# Interface changes in an antibody Fv against a large polyvalent protein associated domain-containing protein

Target sequence, possibly one domain of the protein: MITNADLTIFNKRRIEKATGRPVYFRTWIKGVSFYTDQKVRVTEDAGVISKDIYKVRIPEDADTEGKPYVDAEKYKSMTDEEAAGCWTIDNDDLFGKGLLPEFEKEADFLRRQYTGKVVSFSDNQRGGLPHFRIGGV

Starting Fv: VH: QVQLQQSGPRLVRPSQTLSLTCAISGDSITYYLYLWSWIRQSPSRGLEWLGRTYKNRTWKNDYAVSVKSRITVNPDTSRNQFTLQLNSVTPEDTALYYCAREIWQSGNLDIWGQGTLVTVSS VL: QSALTQPASVSGSPGQSITISCTGTSSNIGKTYGVSWYQQHPDKAPKVLLYEVIFRASGVSSRFSGSKSGNTASLTISGLQAEDQADYHCSSKTSDDLIVFGGGTKLTVL

Folding the sequences together gives this model.
């Protein structure tokens, strides 16, 4: 697989009851194919805006800080101690192009260029090149 | 808008316990992203990270090897503050003590208290 | 002994670029991206400039940049200004998830 970028993924753990704030665990993934597709119109309160569609392919052998991939259902059942050593892909996880820092507010993260929310994914173990695929907006 | 305000005695006798308090305003001591650290500074040693407390479902602590046998860092969630206790102090513990907010994973100490100069002397 | 090594002092003239090194081991800087840089003016608490090697704290000028190679991290200040005269400290996470500091560097702007 030809790679052209690095990726940051934020896996959603839960919403903290006391604060209403989401809890995300970050993983840096080096060596991905990050592709921007044509813009899509998105409606907001004040009108229509254009938003890029992102397609990411992650080789199975990508450098993930030494963290194994686990499927999303297992990840959700893990303790925070276990999950901090793993990564997953699930809908509503956040991602961005490059090695990105932690954030305090989801809205601030999503205002960055080349960031989005996972809306589709697949674990492609069939075919010639094992990899994960992410579609997001 | 997050601020750390330190308090505690500035003079401690040898063999006694040094106790300092750090009050947190503008955020919760229990948020998972934040770890609550103590650091000290002296001319002979520079900056020295001492230890931290944090809540990751339960309260946890990590301490620097050099002080691990004498240090305790405790949270007080009802007052949104945390404390440093350093037992059996000697004149070598004389230093400017800081509390700081530490960001999980990065080790970034992004907010510091004002500092408390503690003198250990007879 | 796990302390990070910095030069005791560095000097430069206004407008120049300077670099402050921070050398550790394979159990800290060589193993992690958890490297931070702090600026400390006299009688003030340290203030974070950079974290995770390359990220600038909010409000920090793009004149400050960071890198690491092997066991050595570097802080570079371009376009040196009189206000940059201060002490500079590096820190790193360790393999045991603790924090260690360097000895500090006094920057003099001539």
């Amino acid at each position: 697989m030809i790679t052209n970028a690095d990726l940051t993924i934020f896996n959603k753990r839960r919403i903290e009851k006391a604060t209403g704030r989401p809890v995300y665990f970050r993983t840096w993934i080096k060596g991905v194919s990050f592709y921007t597709d044509q813009k899509v119109r998105v409606t907001e309160d004040a009108g229509v805006i254009s938003k890029d569609i992102y397609k990411v392919r992650i080789p199975e052998d990508a450098d993930t800080e030494g963290k194994p991939y686990v499927d999303a259902e297992k990840y959700k059942s893990m303790t925070d101690e276990e999950a901090a050593g793993c990564w997953t892909i699930d809908n509503d996880d956040l991602f961005g192009k490059g090695l990105l820092p932690e954030f305090e507010k989801e809205a601030d993260f999503l205002r960055r260029q080349y960031t989005g929310k996972v809306v589709s994914f697949s674990d492609n173990q069939r075919g010639g090149l094992p990899h994960f695929r992410i579609g997001g907006v | 808008q997050v601020q750390l305000q330190q308090s505690g005695p500035r003079l401690v006798r040898p063999s006694q316990t040094l106790s300092l308090t750090c009050a947190i305003s503008g955020d919760s001591i229990t948020y998972y992203l934040y770890l609550w650290s103590w650091i000290r500074q002296s001319p002979s040693r520079g900056l020295e990270w001492l230890g931290r407390t944090y809540k990751n479902r339960t309260w946890k602590n990590d301490y620097a090897v050099s002080v691990k046998s004498r240090i305790t860092v405790n949270p007080d969630t009802s007052r949104n503050q945390f404390t440093l206790q350093l037992n059996s102090v000697t004149p070598e513990d004389t230093a400017l003590y800081y509390c700081a907010r530490e960001i999980w994973q990065s080790g970034n100490l992004d907010i510091w208290g004002q500092g408390t100069l503690v003198t250990v002397s007879s | 002994q796990s302390a990070l090594t910095q030069p005791a002092s560095v000097s430069g003239s206004p407008g120049q670029s300077i670099t402050i090194s921070c050398t550790g081991t394979s159990s800290n800087i060589g193993k992690t991206y958890g490297v931070s840089w702090y600026q400390q003016h006299p009688d003030k608490a340290p203030k974070v400039l950079l974290y995770e090697v390359i990220f600038r704290a909010s409000g920090v000028s793009s004149r400050f940049s960071g890198s690491k190679s092997g066991n050595t991290a570097s802080l570079t200040i371009s376009g040196l200004q009189a206000e940059d005269q201060a002490d500079y400290h590096c820190s790193s996470k360790t393999s045991d998830d603790l924090i260690v500091f360097g000895g500090g560097t006094k920057l003099t702007v001539l």

The site spanned the target's strand residues from Arg21 to Lys30, a loop from Leu99 to the acidic Glu102 and Glu104, and helical Asp80. In the starting model, VH covered target Val23 and Phe25, while VL gathered around target Trp28 and Pro101.

Binder residues are marked VH or VL and numbered sequentially along each chain; all other residues belong to the target. Every structure and outcome here was computed, and none was confirmed by experiment.

## VH L33I/W104Y

With VH L33I/W104Y, the binder was predicted to bind far less readily than the start, which remained the running best. VH Leu33 had rested against Glu102, and VH Trp104 against Phe25. The mutant could not be placed reliably, so no new contacts explained the loss.

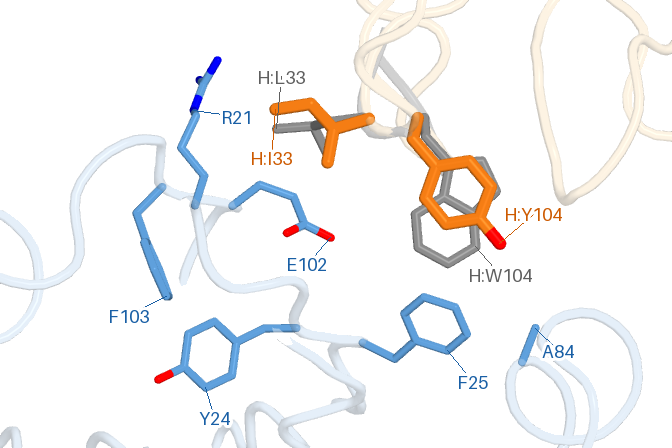
VH L33I/W104Y laid onto the earlier pose near target Phe25 and Glu102, with old side chains gray, new ones orange and target residues blue. Here and below, any dashes link polar atoms that lie close in one sampled model; the discussion ignores those that don't recur across predictions.

## VH Y32L / VL E52N

VH Y32L / VL E52N was expected to weaken binding greatly. VH Tyr32 had covered Val23 and Phe25 and hydrogen-bonded to the Tyr24 backbone, while VL Glu52 had paired with Arg26 and touched Trp28. No dependable pose emerged. Losing either the ring or the charge could have been responsible.

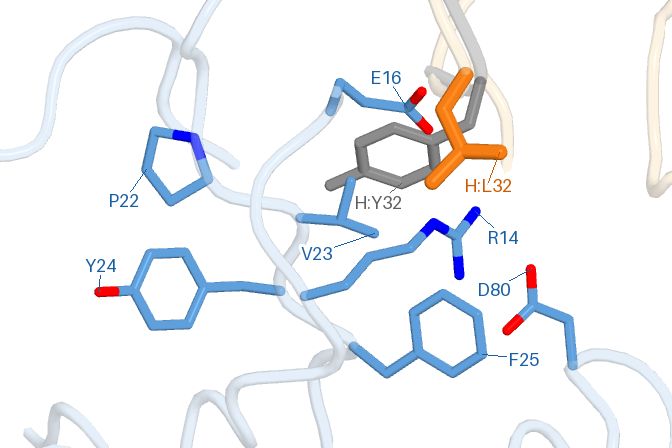
VH Y32L laid onto the earlier pose beside target Val23, Tyr24 and Phe25.

## VH L35Y/W104R

Carrying VH L35Y/W104R, the binder was severely impaired in predicted binding relative to the running best. VH Leu35 had made no lasting contact, whereas VH Trp104 had lain against Phe25. The mutant's placement was uncertain. Charged arginine may have suited that nonpolar surface poorly, or the bulkier tyrosine may have disturbed CDR-H1.

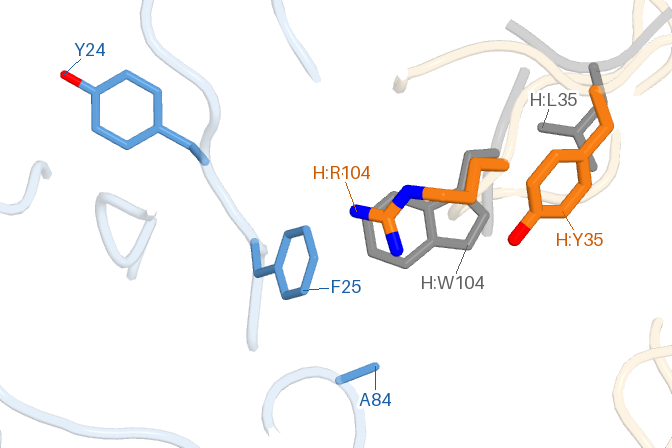
VH L35Y/W104R with target Tyr24, Phe25 and Ala84.

## VH Y32F/I103R

The predicted affinity conferred by VH Y32F/I103R exceeded that of the running best, and both changes were carried forward. VH Ile103 had lacked a steady partner, but arginine formed salt bridges with Glu102 and Glu104, a plausible source of the gain.

Without the hydroxyl, VH Phe32 lost the Tyr24 bond. It also left Val23, but kept Phe25, reached Asp80 and made a backbone hydrogen bond with Glu16. VH Leu33 shifted from Glu102 to Val23, VH Tyr34 met Arg21, and VH Trp104 added Ala84. Neither change was tested alone.

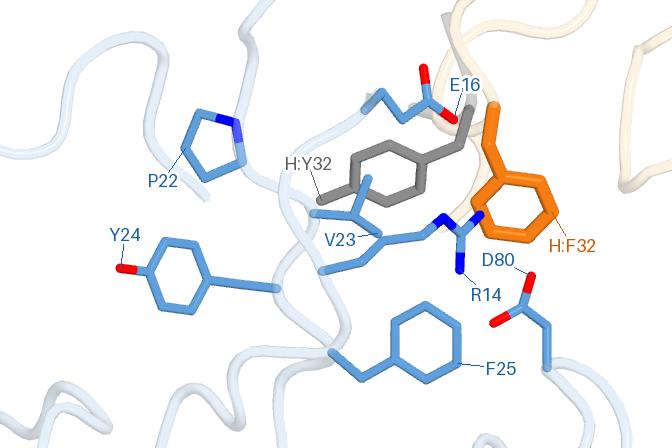
VH Y32F among target Glu16, Val23, Tyr24, Phe25 and Asp80.

## VH T30R / VL F55W

With VH T30R / VL F55W, the binder was modelled as binding much less readily. VL Phe55 had nestled among Trp28, Leu99, Leu100 and Pro101. Tryptophan kept only Pro101 and reached Arg112, suggesting that the larger ring fitted poorly. VH Thr30 had grazed Glu16, Ala18 and Thr19, but arginine found no stable partner. VH Tyr34 also lost its hydrogen bond to Glu104.

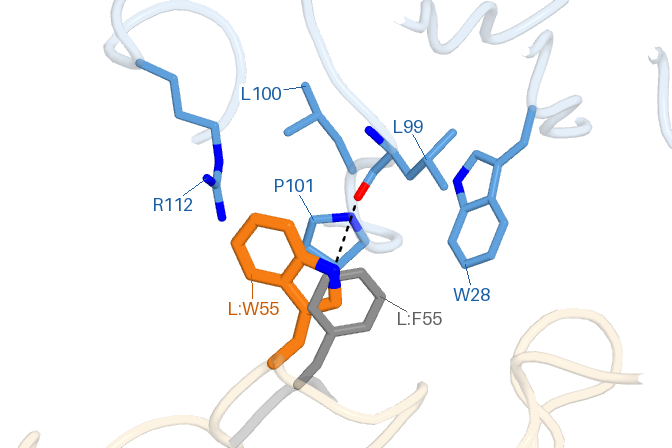
VL F55W with target Trp28, Leu99, Leu100, Pro101 and Arg112.

## VH F32Y / VL Y33M

VH F32Y / VL Y33M was expected to weaken binding and was set aside. VH Tyr32 regained Val23 and the Tyr24 bond but gave up Glu16 and Asp80, while VH Leu33 left Val23 and VH Tyr34 left Arg21. VL Met33 still touched Trp28 but lacked tyrosine's hydrogen bond to Lys30, which may have contributed to the decline.

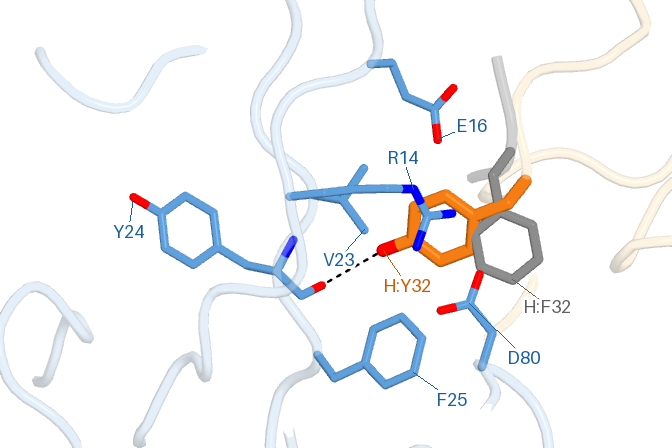
VH F32Y beside target Glu16, Val23, Tyr24, Phe25 and Asp80.

## VH R101N/W104I

Carrying VH R101N/W104I, the binder fell far below the running best in computed binding. VH Asn101 lost arginine's marginal contact with Glu104. The Fv adopted a different pose, with VH Ile104 against Ile2 and Asn4, whereas tryptophan had met Phe25 and Ala84. An aromatic ring here may have helped anchor the original pose.

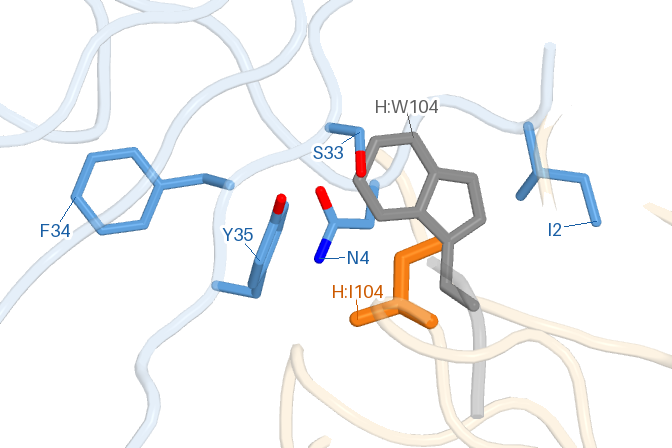
VH W104I near target Ile2 and Asn4, with the old binder laid onto the new pose.

## VH F32Y/N56R

The modelled affinity conferred by VH F32Y/N56R surpassed that of the running best, and this mutant took its place. VH Tyr32 preserved phenylalanine's contacts with Glu16, Phe25 and Asp80 and added Val23. VH Asn56 had brushed Asp80, while arginine held no steady contact. Extra positive charge near that acidic residue may have helped, but the contacts did not establish this.

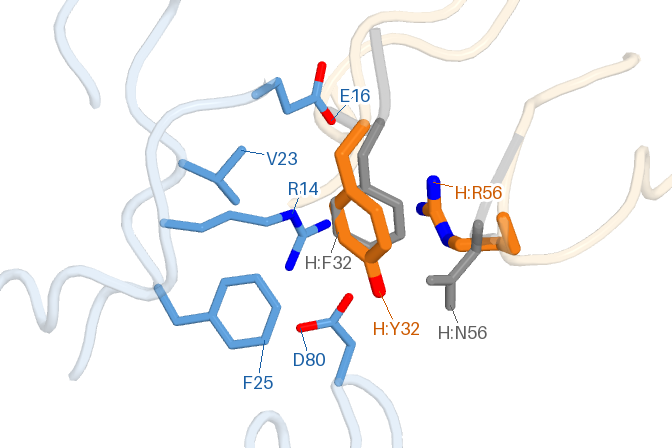
VH F32Y/N56R with target Glu16, Val23, Phe25 and Asp80.

## VH Y32D/D110W

With VH Y32D/D110W, the binder was predicted to engage the target far less readily. VH Asp32 paired with Arg14, but lost tyrosine's contact with Phe25 and brought negative charge close to Glu16 and Asp80. VH Trp110 removed a like-charge approach to Glu104 and hydrogen-bonded to Glu102. Any benefit was probably outweighed by the missing ring and new repulsion, along with lost bonds from VH Tyr34 to Arg21 and VH Gln105 to Tyr24.

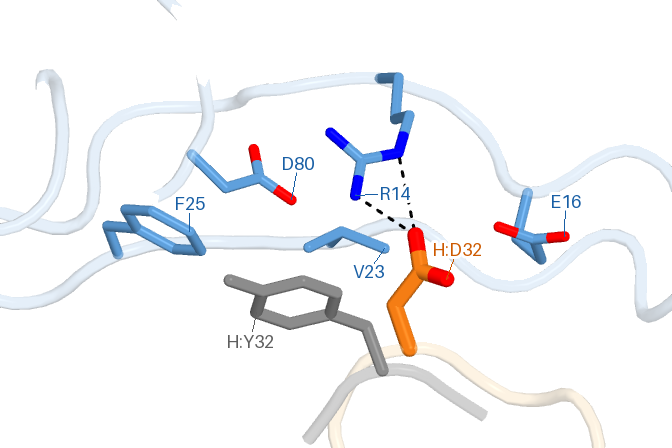
VH Y32D among target Arg14, Glu16, Phe25 and Asp80.

## VH Y34Q/W104F

VH Y34Q/W104F was expected to leave binding about as it was, and the running best stood. VH Tyr34 had hydrogen-bonded to Arg21 and Glu104, which glutamine only skimmed. VH Phe104 lost Ala84 and scarcely reached Phe25, and VH Gln105 lost its bonds to the target backbone. A new hydrogen bond from VH Ser106 to Glu102 may have compensated, though the contacts did not fully explain the tolerance.

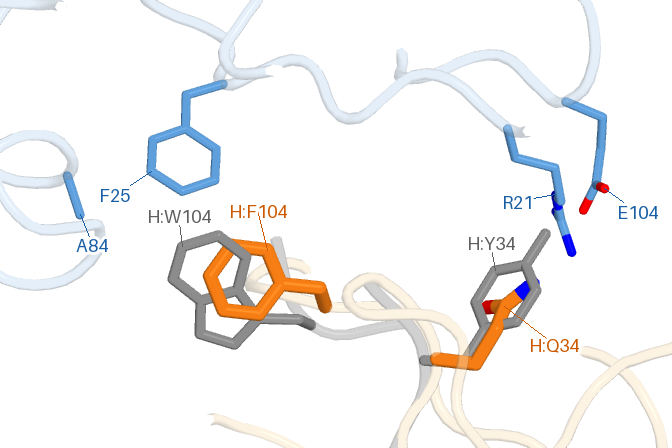
VH Y34Q/W104F with target Arg21, Phe25, Ala84 and Glu104.

## VH T30Q/Y32N

Carrying VH T30Q/Y32N, the binder was greatly impaired in modelled binding. VH Gln30 settled against Ala18, which threonine had only grazed. VH Asn32 hydrogen-bonded to Arg14 and Glu16 but gave up tyrosine's packing against Val23, Phe25 and Asp80, and VL Phe55 lost Leu99. Added polar bonds apparently could not replace a ring covering nonpolar surface.

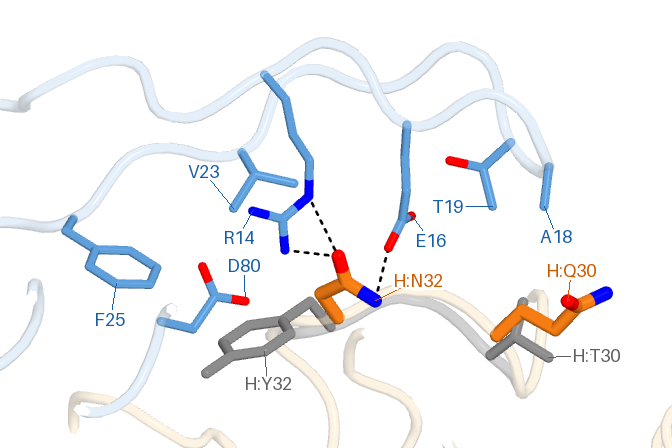
VH T30Q/Y32N near target Arg14, Glu16, Ala18, Val23 and Phe25.

## VH R103Y/Q105A

The predicted affinity conferred by VH R103Y/Q105A trailed far behind that of the running best. VH Arg103 had bridged Glu102 and Glu104, and VH Gln105 had hydrogen-bonded to Glu102 and the backbones of Tyr24 and Arg26. The mutant had no trustworthy pose. Removing the charge while shortening a nearby side chain likely left CDR-H3 with too little grip.

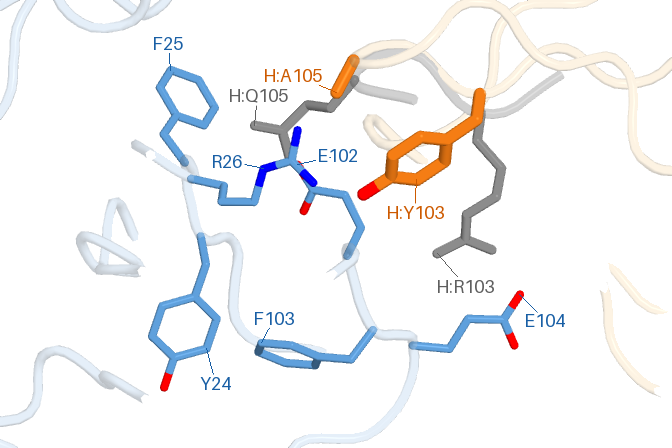
VH R103Y/Q105A with target Tyr24, Arg26, Glu102 and Glu104.

## VH W104Y/Q105M

With VH W104Y/Q105M, the binder was predicted to bind much as before, and neither change was kept. VH Tyr104 touched Phe25 and Ala84 more lightly than tryptophan had. VH Met105 traded glutamine's hydrogen bonds for packing against Phe25, Arg26 and Glu102, perhaps an even exchange, and VH Arg57 gained a salt bridge with Glu81. The tolerance of tyrosine cast suspicion on VH L33I in the first mutant, although the backgrounds differed.

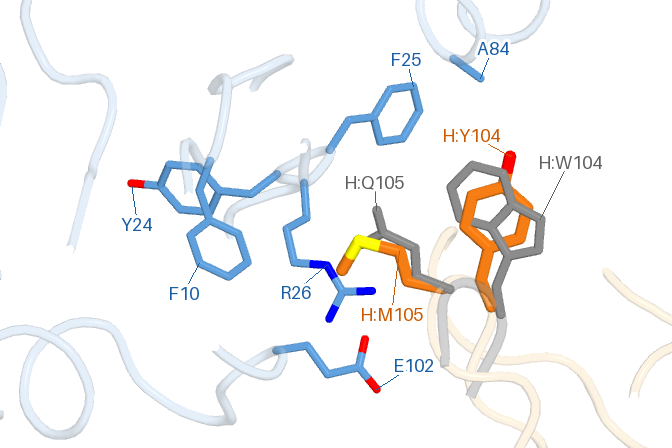
VH W104Y/Q105M beside target Phe25, Arg26, Ala84 and Glu102.

## VH Q105H / VL F55I

VH Q105H / VL F55I was expected to weaken binding sharply. No reliable pose was available to show why. Rigid histidine may have matched neither glutamine's hydrogen bonding nor methionine's flexible packing, or VL Ile55 may have covered too little of phenylalanine's patch at Trp28 and Leu99 to Pro101.

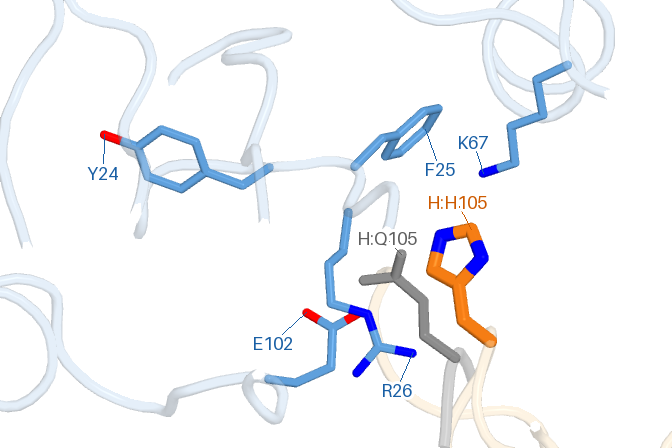
VH Q105H with target Tyr24, Phe25, Arg26 and Glu102.

## The final design and the target's preferences

The best design overall came from the VH F32Y/N56R mutant. With VH Tyr32 restored, it differed from the start only by VH N56R/I103R. Its interface was modelled with confidence, and its predicted binding was far better than the start's.

Final Fv: VH: QVQLQQSGPRLVRPSQTLSLTCAISGDSITYYLYLWSWIRQSPSRGLEWLGRTYKRRTWKNDYAVSVKSRITVNPDTSRNQFTLQLNSVTPEDTALYYCARERWQSGNLDIWGQGTLVTVSS VL: QSALTQPASVSGSPGQSITISCTGTSSNIGKTYGVSWYQQHPDKAPKVLLYEVIFRASGVSSRFSGSKSGNTASLTISGLQAEDQADYHCSSKTSDDLIVFGGGTKLTVL

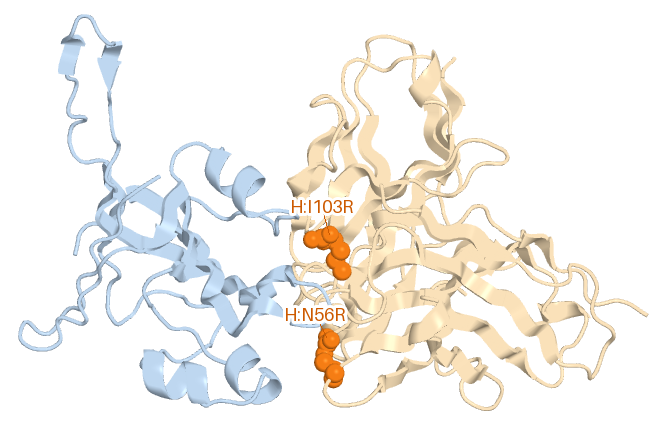
The whole final complex, with the target pale blue, the binder pale orange and the VH N56R/I103R side chains as orange spheres.

Because changes came in pairs, preferences at single positions remained inferences. The predictions favored aromatic cover for two nonpolar patches. Around Val23 and Phe25, this meant tyrosine or phenylalanine at VH 32, supported by VH Leu33 and an aromatic at VH 104. Around Trp28 and Pro101, it meant keeping VL Phe55, flanked by VL Tyr33 bonding to Lys30 and VL Glu52 pairing with Arg26.

They also favored positive charge facing Glu102 and Glu104, supplied by VH Arg103 alongside VH Arg101, while the role of VH Arg56 stayed unclear. VH 105 accepted glutamine or methionine, and VH 34 tyrosine or glutamine. The predictions argued against non-aromatic residues at VH 32 or VH 104, tryptophan or isoleucine at VL 55, and removing the charges that complemented the target.